How can a small helical protein grip a surface that mixes charges with hydrophobic patches, much of it on loops? The site here, on the NlpE C-terminal OB domain-containing protein from Acinetobacter, offers acidic Asp80 and Asp96, basic Lys50 and Arg82, and nonpolar Ile47, Met93 and Phe108. A binder must cover greasy surface while finding partners for the polar groups it shields from water. All structures and effects below come from a prediction model, and real binding may differ.

The target sequence: MMDTPDTANALDWVGTYQGVLPCHDCSGIDTELELTLDHHFVLKQKILGKSNNNYVNEVKGSFQFLNGSDQMIQLDSSGDSRIYYIGAQFIEMRGDKGQVLDQPESNFKLTKSLE

The starting binder, of 88 residues: NRLAELARIMKEALGRMERILTNVLNATGDPNSPEVREFLRYRELFAEGRMTEAEAREFLKNFAPYMDYWQFRRMKRLFEAYFEVLRQ

Structure prediction before any mutation:
């Protein structure tokens, strides 16, 4: 039949994703999200234009696949319950109901790092 | 009921404010900075039930630089829900 939608057999999602996500009042959010096989994450964020040091915030926690989905994950409360869509070699930040965030000239995708 | 709903919204909002305060602390590197003092003023107003809608908009504007898009959107929606319940 088919593989289970949210299991380790779909290992393409394991890895580190990086990108600059939009913000309302800054140059961008330099973002790195690592997803591991044991369903843990490490999220690192640096607010560009307001911080001149290392990452503004680093948090670690767990995530879960949302009900009935093999492509939607939600971080635990340490990650502010952020929701992401898992695509081919990218993830995309989504709204609180899983919807695509629609903002002109905005990109909410993080691209999978080769390393 | 209305009081339980307000308490739930306030608890979530204060928890999210705590994480935003961490961003402000990290960005300024000084717990006595004007930015941290101003943040704490807004948090106290909200925790005491004294924050107005204008003050909530002010907070979002002033601290948007310390929020990613997710944090800003969630904070804004929580304030909207809070004031909607207050108007009931």
């Amino acid at each position: 039949m088919m593989d289970t939608p949210d299991t380790a057999n779909a290992l393409d999602w394991v890895g580190t994703y990086q990108g600059v996500l939009p913000c309302h009042d800054c140059s961008g959010i330099d973002t790195e999200l690592e997803l591991t096989l044991d369903h843990h994450f490490v999220l690192k964020q640096k607010i560009l234009g307001k911080s001149n040091n290392n990452y503004v915030n680093e948090v670690k926690g767990s995530f879960q696949f949302l009900n009935g989905s093999d492509q939607m994950i939600q971080l635990d409360s340490s990650g502010d319950s952020r929701i992401y869509y898992i695509g081919a070699q990218f993830i995309e930040m989504r709204g609180d109901k899983g919807q695509v965030l629609d903002q002109p000239e905005s990109n909410f995708k993080l691209t999978k790092s080769l390393e | 009921n209305r009081l339980a709903e307000l308490a739930r919204i306030m608890k979530e909002a204060l928890g999210r404010m705590e994480r935003i305060l961490t961003n402000v602390l990290n960005a300024t590197g000084d717990p006595n900075s004007p930015e941290v003092r101003e943040f704490l003023r807004y948090r106290e107003l909200f925790a005491e039930g004294r924050m107005t809608e204008a003050e909530a908009r002010e907070f979002l504007k002033n601290f948007a630089p310390y929020m990613d898009y997710w944090q800003f959107r969630r904070m804004k929606r929580l304030f909207e829900a809070y004031f909607e319940v207050l108007r009931q």

Each step changes the incumbent, the best design so far, and is compared with it. Changed residues always belong to the binder, and the residues they touch to the target.

Q: Loop residue Tyr66 only grazes target Ile47. What does Tyr66Trp do?

A: It is predicted to be beneficial and joins the incumbent. Trp66 lightly touches Ile47 and Asn53, while binder Asn26 gains a hydrogen bond to target Asn57. The larger ring may settle the binder better, though its own contacts explain little.

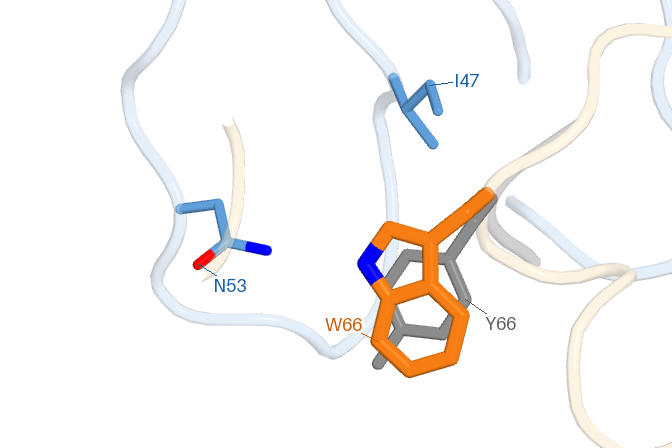
Tyr66Trp beside target Ile47 and Asn53, with the old side chain gray, the new one orange and target residues blue. These views use one predicted model apiece and draw its polar contacts as dashes; some don't hold up in repeat predictions, and the text doesn't count them.

Q: Tyr69, in helix 4, lies against target Met93, Leu101, Gln103 and Phe108 and hydrogen-bonds to Gln103. How does Tyr69Lys fare?

A: It ranks far lower, and the binder cannot be placed reliably. A flexible, charged chain is probably a poor substitute for a ring on this largely nonpolar patch.

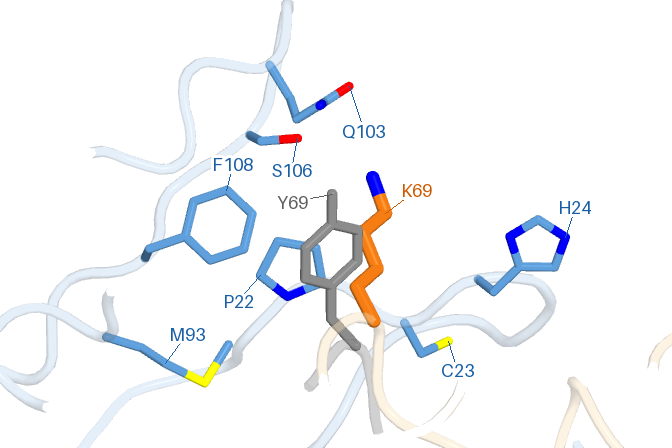
Tyr69Lys with target His24, Met93, Gln103 and Phe108.

Q: Thr22 in helix 1 brushes target Asn57, and loop residue Pro65 rests on Asp25. Trp70 in helix 4 covers Ser81, Arg82, Ile83, Gly95 and Asp96 and hydrogen-bonds to the Asp80 backbone. What follows from Thr22Tyr, Pro65Val and Trp70Gln?

A: Together they are predicted to be strongly deleterious. No dependable complex emerges, and the blame cannot be assigned to any one change.

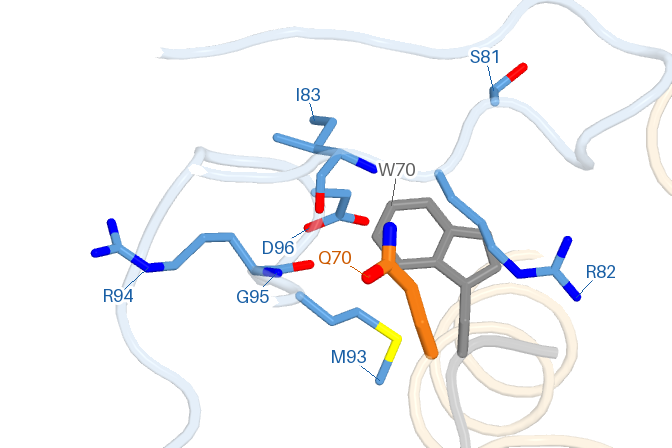
Trp70Gln with target Ser81, Arg82, Ile83 and Asp96.

Q: Loop residue Asp68 touches target Ile29, hydrogen-bonds to Gln45 and forms a salt bridge with Arg82. Tyr69 covers its patch, and Phe72 in helix 4 meets His24. What about Asp68Ser, Tyr69Ala and Phe72Pro?

A: The variant is far inferior by the score, its position on the target uncertain. Losing a charge and two rings could explain this, as could proline distorting the helix.

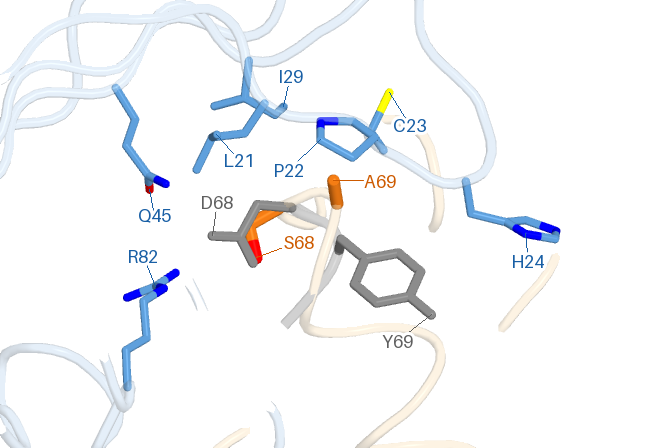
Tyr69Ala and Asp68Ser laid onto the earlier design's pose, near target His24, Gln45 and Arg82.

Q: Arg19 in helix 1 lies against target Asp80, pairs with its charge and hydrogen-bonds to the Ser77 backbone. What is the effect of Arg19Leu?

A: It is predicted to be very harmful. Leu19 scarcely reaches Asp80. Binder Trp70 gains a hydrogen bond to that residue, but helix 1 loses its hydrogen bonds to the Asp80 backbone and Asn57. Arginine's length and charge seem to anchor this helix.

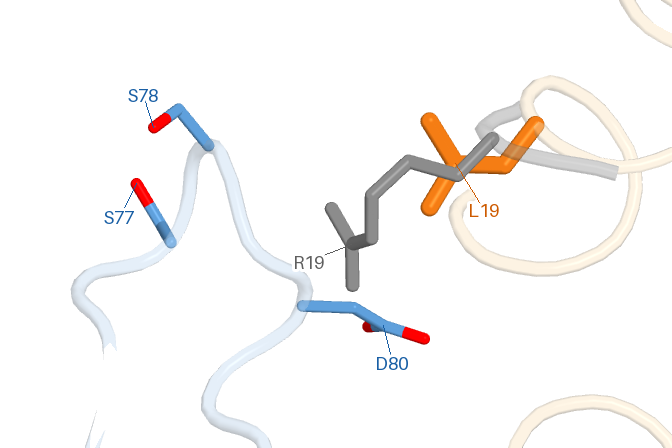
Arg19Leu with target Ser77, Ser78 and Asp80.

Q: Arg16, a turn earlier, forms a salt bridge with target Asp80 and hydrogen-bonds to its backbone. How does Arg16Lys compare?

A: It ranks much lower. Lys16 keeps the salt bridge without the backbone bond, and binder Trp70 comes away from target Ser81 and Ile83. Charge alone is evidently not enough, and side-chain shape may matter.

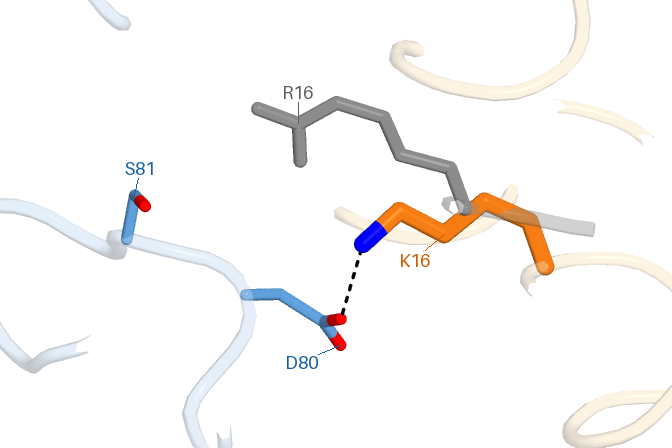
Arg16Lys with target Asp80 and Ser81.

Q: Arg16 pairs with target Asp80, Thr22 brushes Asn57, and Gln71 in helix 4 hydrogen-bonds to Asp80. What do Arg16Lys, Thr22Met and Gln71Phe do?

A: The set is predicted to be strongly deleterious. Lys16 retains the salt bridge, Met22 finds no lasting partner, and Phe71 lies on Asp80 without hydrogen bonding. A nonpolar ring probably suits a carboxylate poorly, but Arg16Lys is already costly alone.

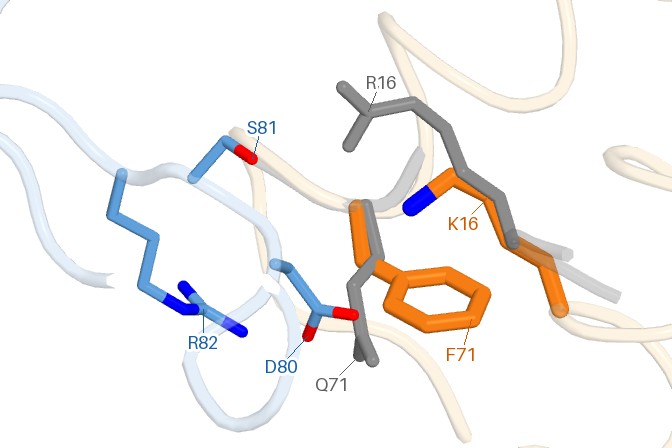
Arg16Lys and Gln71Phe with target Asp80, Ser81 and Arg82.

Q: Ala27 in helix 1 sits against target Asn53 and Tyr55, while Thr22 and Gln71 are as before. Where do Thr22Ile, Ala27Phe and Gln71Asn rank?

A: Far lower. Ile22 makes no persistent contact, Phe27 shifts onto Ile47, Lys50 and Ser51, and the shorter Asn71 only skims Asp80 and Arg82. Helix 1 loses its hydrogen bonds to Asn57, perhaps displaced by the bulky ring.

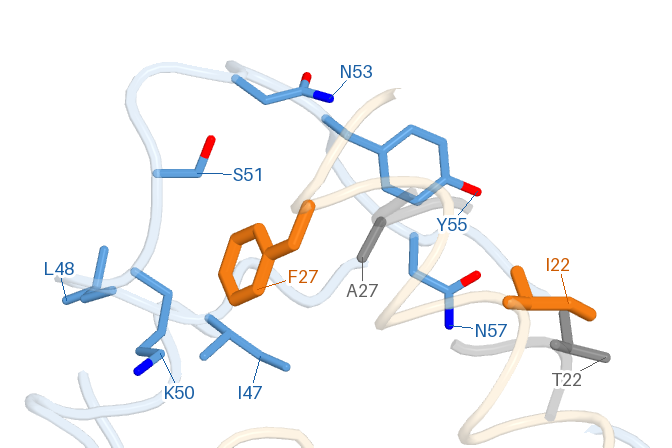
Ala27Phe and Thr22Ile with target Ile47, Lys50, Tyr55 and Asn57.

Q: Asn26 in helix 1 touches target Tyr55 and hydrogen-bonds to Asn57. Loop residue Met67 grazes Cys23, Ile29 and Ile47, and Tyr69 hydrogen-bonds to Gln103 from its patch. What comes of Asn26His, Met67Phe and Tyr69Phe?

A: They are predicted to be very harmful, leaving no trustworthy placement. Crowding at 26 or 67 and loss of the tyrosine hydroxyl are all possible causes.

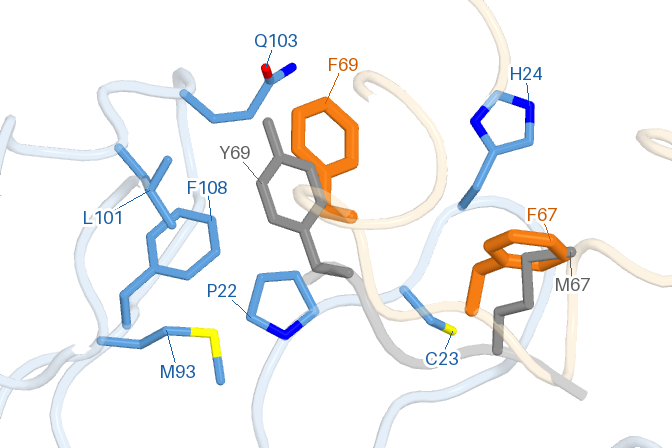
Tyr69Phe and Met67Phe with target Cys23, His24, Gln103 and Phe108.

Q: Ala27 touches target Asn53 and Tyr55, Ala54 in helix 3 has no regular contact, and Pro65 rests on Asp25. How do Ala27Val, Ala54Glu and Pro65Gly fare?

A: The variant is superior by the score and becomes the incumbent. Val27 adds contact with Lys50, the Gly65 backbone hydrogen-bonds to Lys50, and Glu54 stays clear of the target. Binder Trp66 now meets Lys50 too, although helix 1 gives up hydrogen bonds to Asn57 and the Asp80 backbone. A more pliable loop and modest extra bulk may improve the fit, but neither is tested alone.

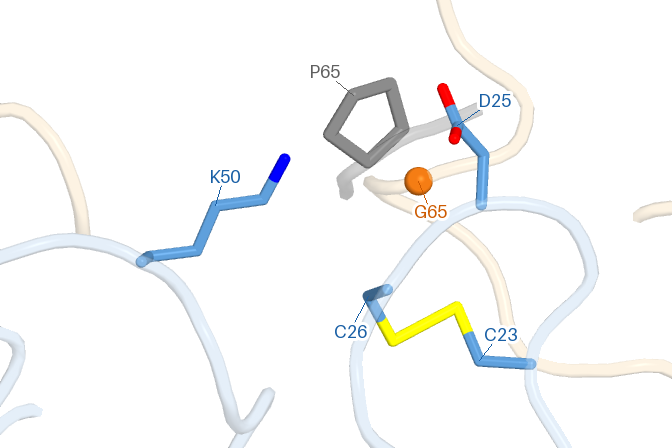
Pro65Gly with target Cys23, Asp25, Cys26 and Lys50.

Q: Asn26 now rests on target Tyr55, Trp66 on Lys50, and Tyr69 on His24, Gln103 and Phe108. What about Asn26Tyr, Trp66Gln and Tyr69His?

A: This step ranks far lower. Tyr26 keeps Tyr55 and adds a backbone hydrogen bond to Asn52, and His69 still occupies the patch, but Gln66 hardly reaches Ile47 and Lys50. Binder Val27 also leaves Asn53 and Tyr55, so looser packing in that region is a plausible cause.

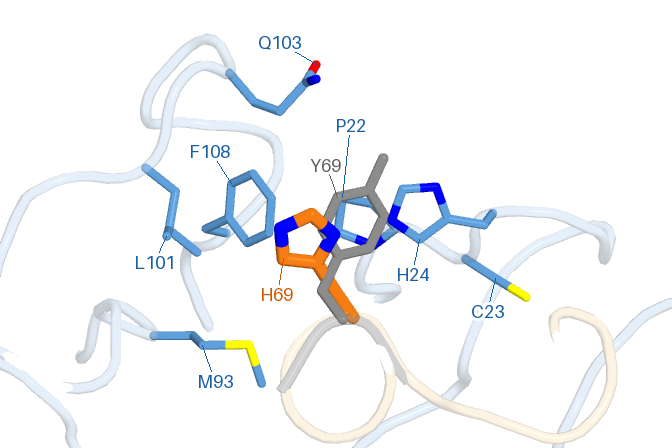
Tyr69His with target His24, Met93, Leu101 and Phe108.

Q: Arg8 in helix 1 has no lasting contact with the target. What does Arg8Glu do?

A: It is predicted to be neutral, so the incumbent stays. Glu8 is likewise off the interface, which probably explains the indifference to charge reversal.

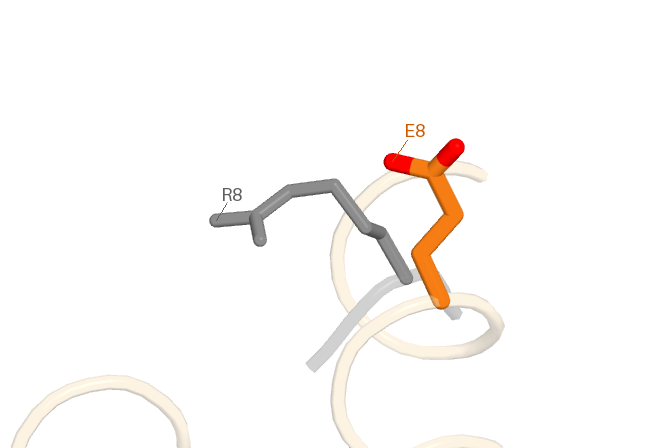
Arg8Glu, with no target residue close enough to be drawn.

Q: Arg16 pairs with target Asp80, Val27 touches Lys50, Asn53 and Tyr55, and Trp66 lies on Lys50. How do Arg16Leu, Val27Ala and Trp66Tyr compare?

A: They are much inferior by the score. Leu16 loses hold of the target, Ala27 trades Asn53 contact for backbone hydrogen bonds with Ser51 and Asn52, and Tyr66 keeps Lys50. The salt bridge goes unreplaced, and the return to tyrosine, the weaker choice in the first step, may add to the cost.

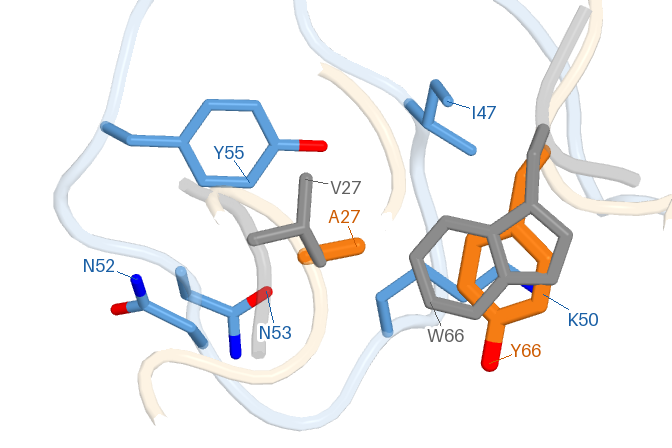
Val27Ala and Trp66Tyr with target Ile47, Lys50, Asn52 and Tyr55.

Q: Met10 in helix 1 has no regular contact, and Arg16 pairs with target Asp80. Trp70 hydrogen-bonds to the Asp80 backbone and spreads over Asp80 to Ile83, Met93, Gly95 and Asp96. What follows from Met10Lys, Arg16Ile and Trp70Gln?

A: The combination is predicted to be helpful and is carried forward. Lys10 stays off the interface, Ile16 leans on Asp80, and Gln70 hydrogen-bonds to the Ser81 backbone while touching Arg82 and Met93. Binder Arg19, Asn23 and Trp66 gain contact with target Ser78, Asn57 and Ile47 respectively, though the Gly65 hydrogen bond disappears. Smaller side chains may let the binder seat better. Trp70Gln also belongs to an earlier, far poorer variant, so its value may depend on its neighbors.

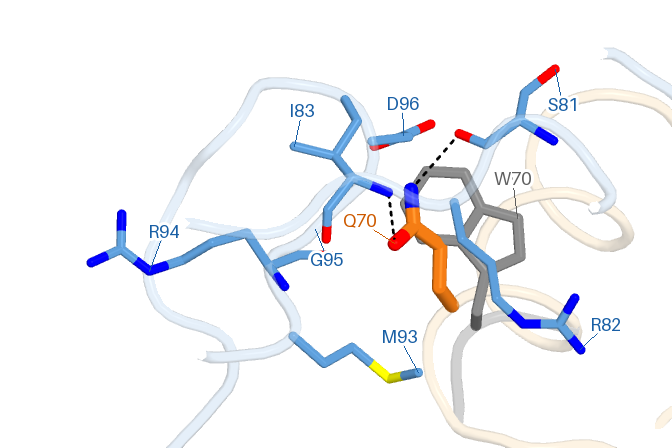
Trp70Gln with target Ser81, Arg82, Met93 and Arg94.

Q: Phe72 lies against target His24. What is the effect of Phe72His?

A: It is predicted to be harmless, but brings no gain and is not kept. His72 preserves the contact, suggesting that either flat ring serves.

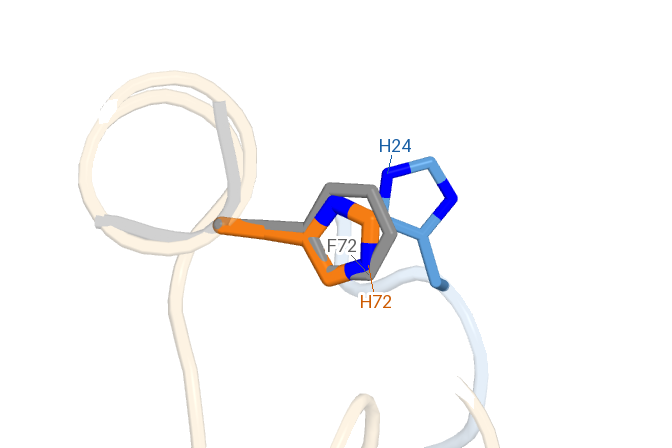
Phe72His with target His24.

Q: Asn26 touches target Tyr55, and loop residue Ala64 grazes His24 and Asp25. Arg77 in helix 4 lies on Asp96 and the like-charged Lys97, forming a salt bridge with Asp96. Where do Asn26His, Ala64Val and Arg77Lys rank?

A: Far below the incumbent. His26 keeps Tyr55, Val64 presses on His24, and Lys77 retains the salt bridge. Binder Trp66, Asp68 and Tyr69 each lose some packing, perhaps because valine nudges the loop, but the contacts give no clear explanation.

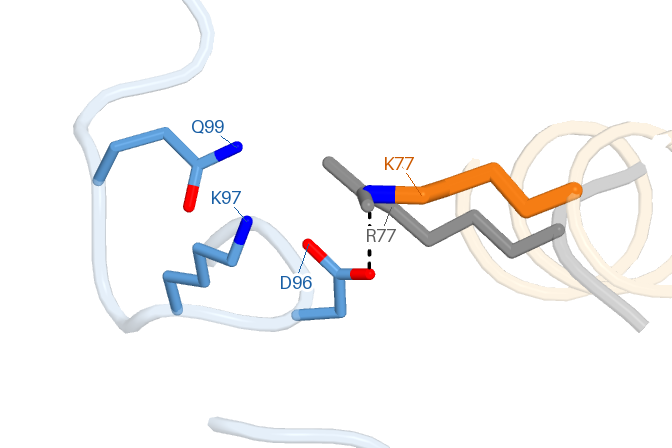
Arg77Lys with target Asp96, Lys97 and Gln99.

Q: Gly65 skims target Asp25, Cys26, Ile47 and Lys50. Gln70 hydrogen-bonds to the Ser81 backbone, and Arg77 pairs with Asp96. What do Gly65Trp, Gln70Tyr and Arg77Tyr do?

A: They are predicted to be strongly deleterious. Trp65 lies on Cys26, Ile47 and Lys50, and Tyr70 keeps the backbone bond, but Tyr77 loses the target. Helix 1 also sheds contacts with Asp80, Asn57 and Lys50. The added bulk may lever it away, on top of the lost salt bridge.

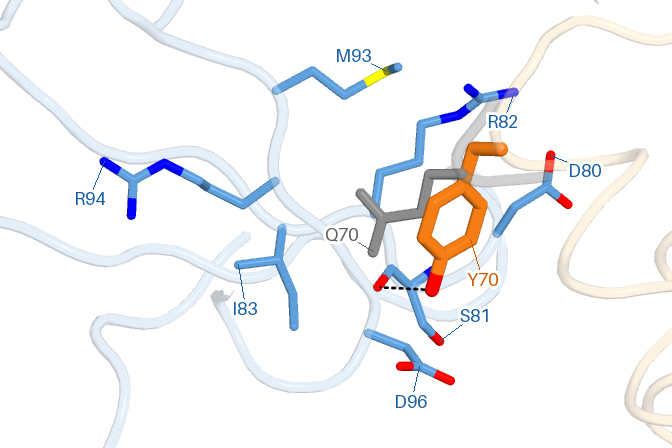
Gln70Tyr with target Asp80, Ser81, Arg82 and Met93.

Q: Glu12 in helix 1 brushes target Ser81. Asp68 bonds to Gln45 and Arg82, Gln70 to the Ser81 backbone, and both touch Met93. How do Glu12Tyr, Asp68Ser and Gln70Ala fare?

A: The variant is far inferior by the score, with no convincing arrangement on the target. Stripping the polar groups around Arg82 is a likely cause, though Asp68Ser is never tested alone.

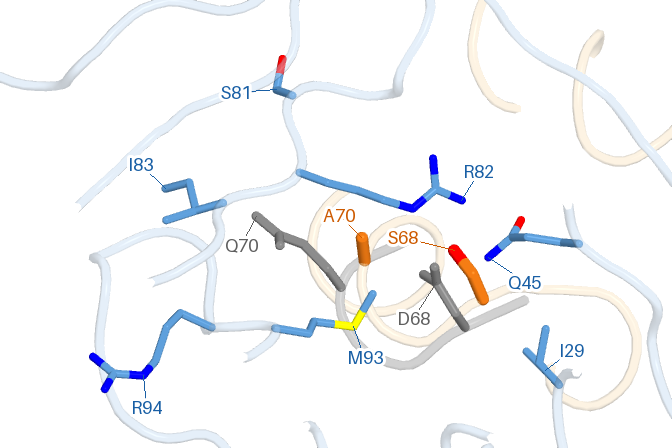
Gln70Ala and Asp68Ser laid onto the earlier design's pose, near target Gln45, Ser81, Arg82 and Met93.

Q: Asn23 in helix 1 touches target Asn57, Trp66 covers Ile47 and Lys50, and Arg77 pairs with Asp96. What comes of Asn23Ser, Trp66Ala and Arg77Tyr?

A: They are predicted to be very harmful. Ser23 hydrogen-bonds to Asn57, but Ala66 and Tyr77 only graze Ile47 and Asp96 respectively. The new bond probably cannot repay the lost ring and salt bridge.

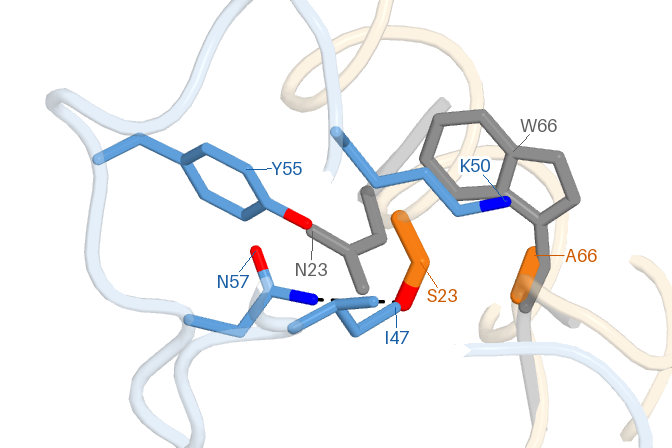
Asn23Ser and Trp66Ala with target Ile47, Lys50, Tyr55 and Asn57.

The best design overall carries Met10Lys, Arg16Ile, Ala27Val, Ala54Glu, Pro65Gly, Tyr66Trp and Trp70Gln. It ranks far higher than the start, and its interface is predicted with confidence.

Its sequence: NRLAELARIKKEALGIMERILTNVLNVTGDPNSPEVREFLRYRELFAEGRMTEEEAREFLKNFAGWMDYQQFRRMKRLFEAYFEVLRQ

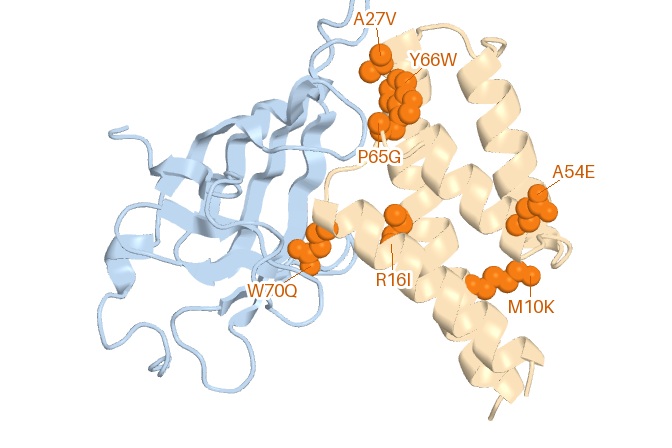
The whole final complex, target pale blue and binder pale orange, with side chains that differ from the start as orange spheres.

The predictions favor a binder that sets rings on this target's nonpolar surfaces and polar partners beside its charges. Single changes give the clearest support: Arg19 against target Asp80, Tyr69 on the patch around His24 and Phe108, and Trp66 by Ile47 and Lys50. Either phenylalanine or histidine serves at binder position 72.

Evidence from combined changes is less certain. It favors binder Asp68 facing target Gln45 and Arg82, Gln70 reaching the Ser81 backbone, Gln71 hydrogen-bonding to Asp80, and Arg77 pairing with Asp96. Compact residues suit the remaining contacts, with Ile16 on target Asp80, Val27 near Tyr55 and Gly65 in the loop. The predictions disfavor lysine at binder positions 16 and 69 and leucine at 19, and more tentatively large rings at 26, 27 and 65 or a smaller side chain at 66.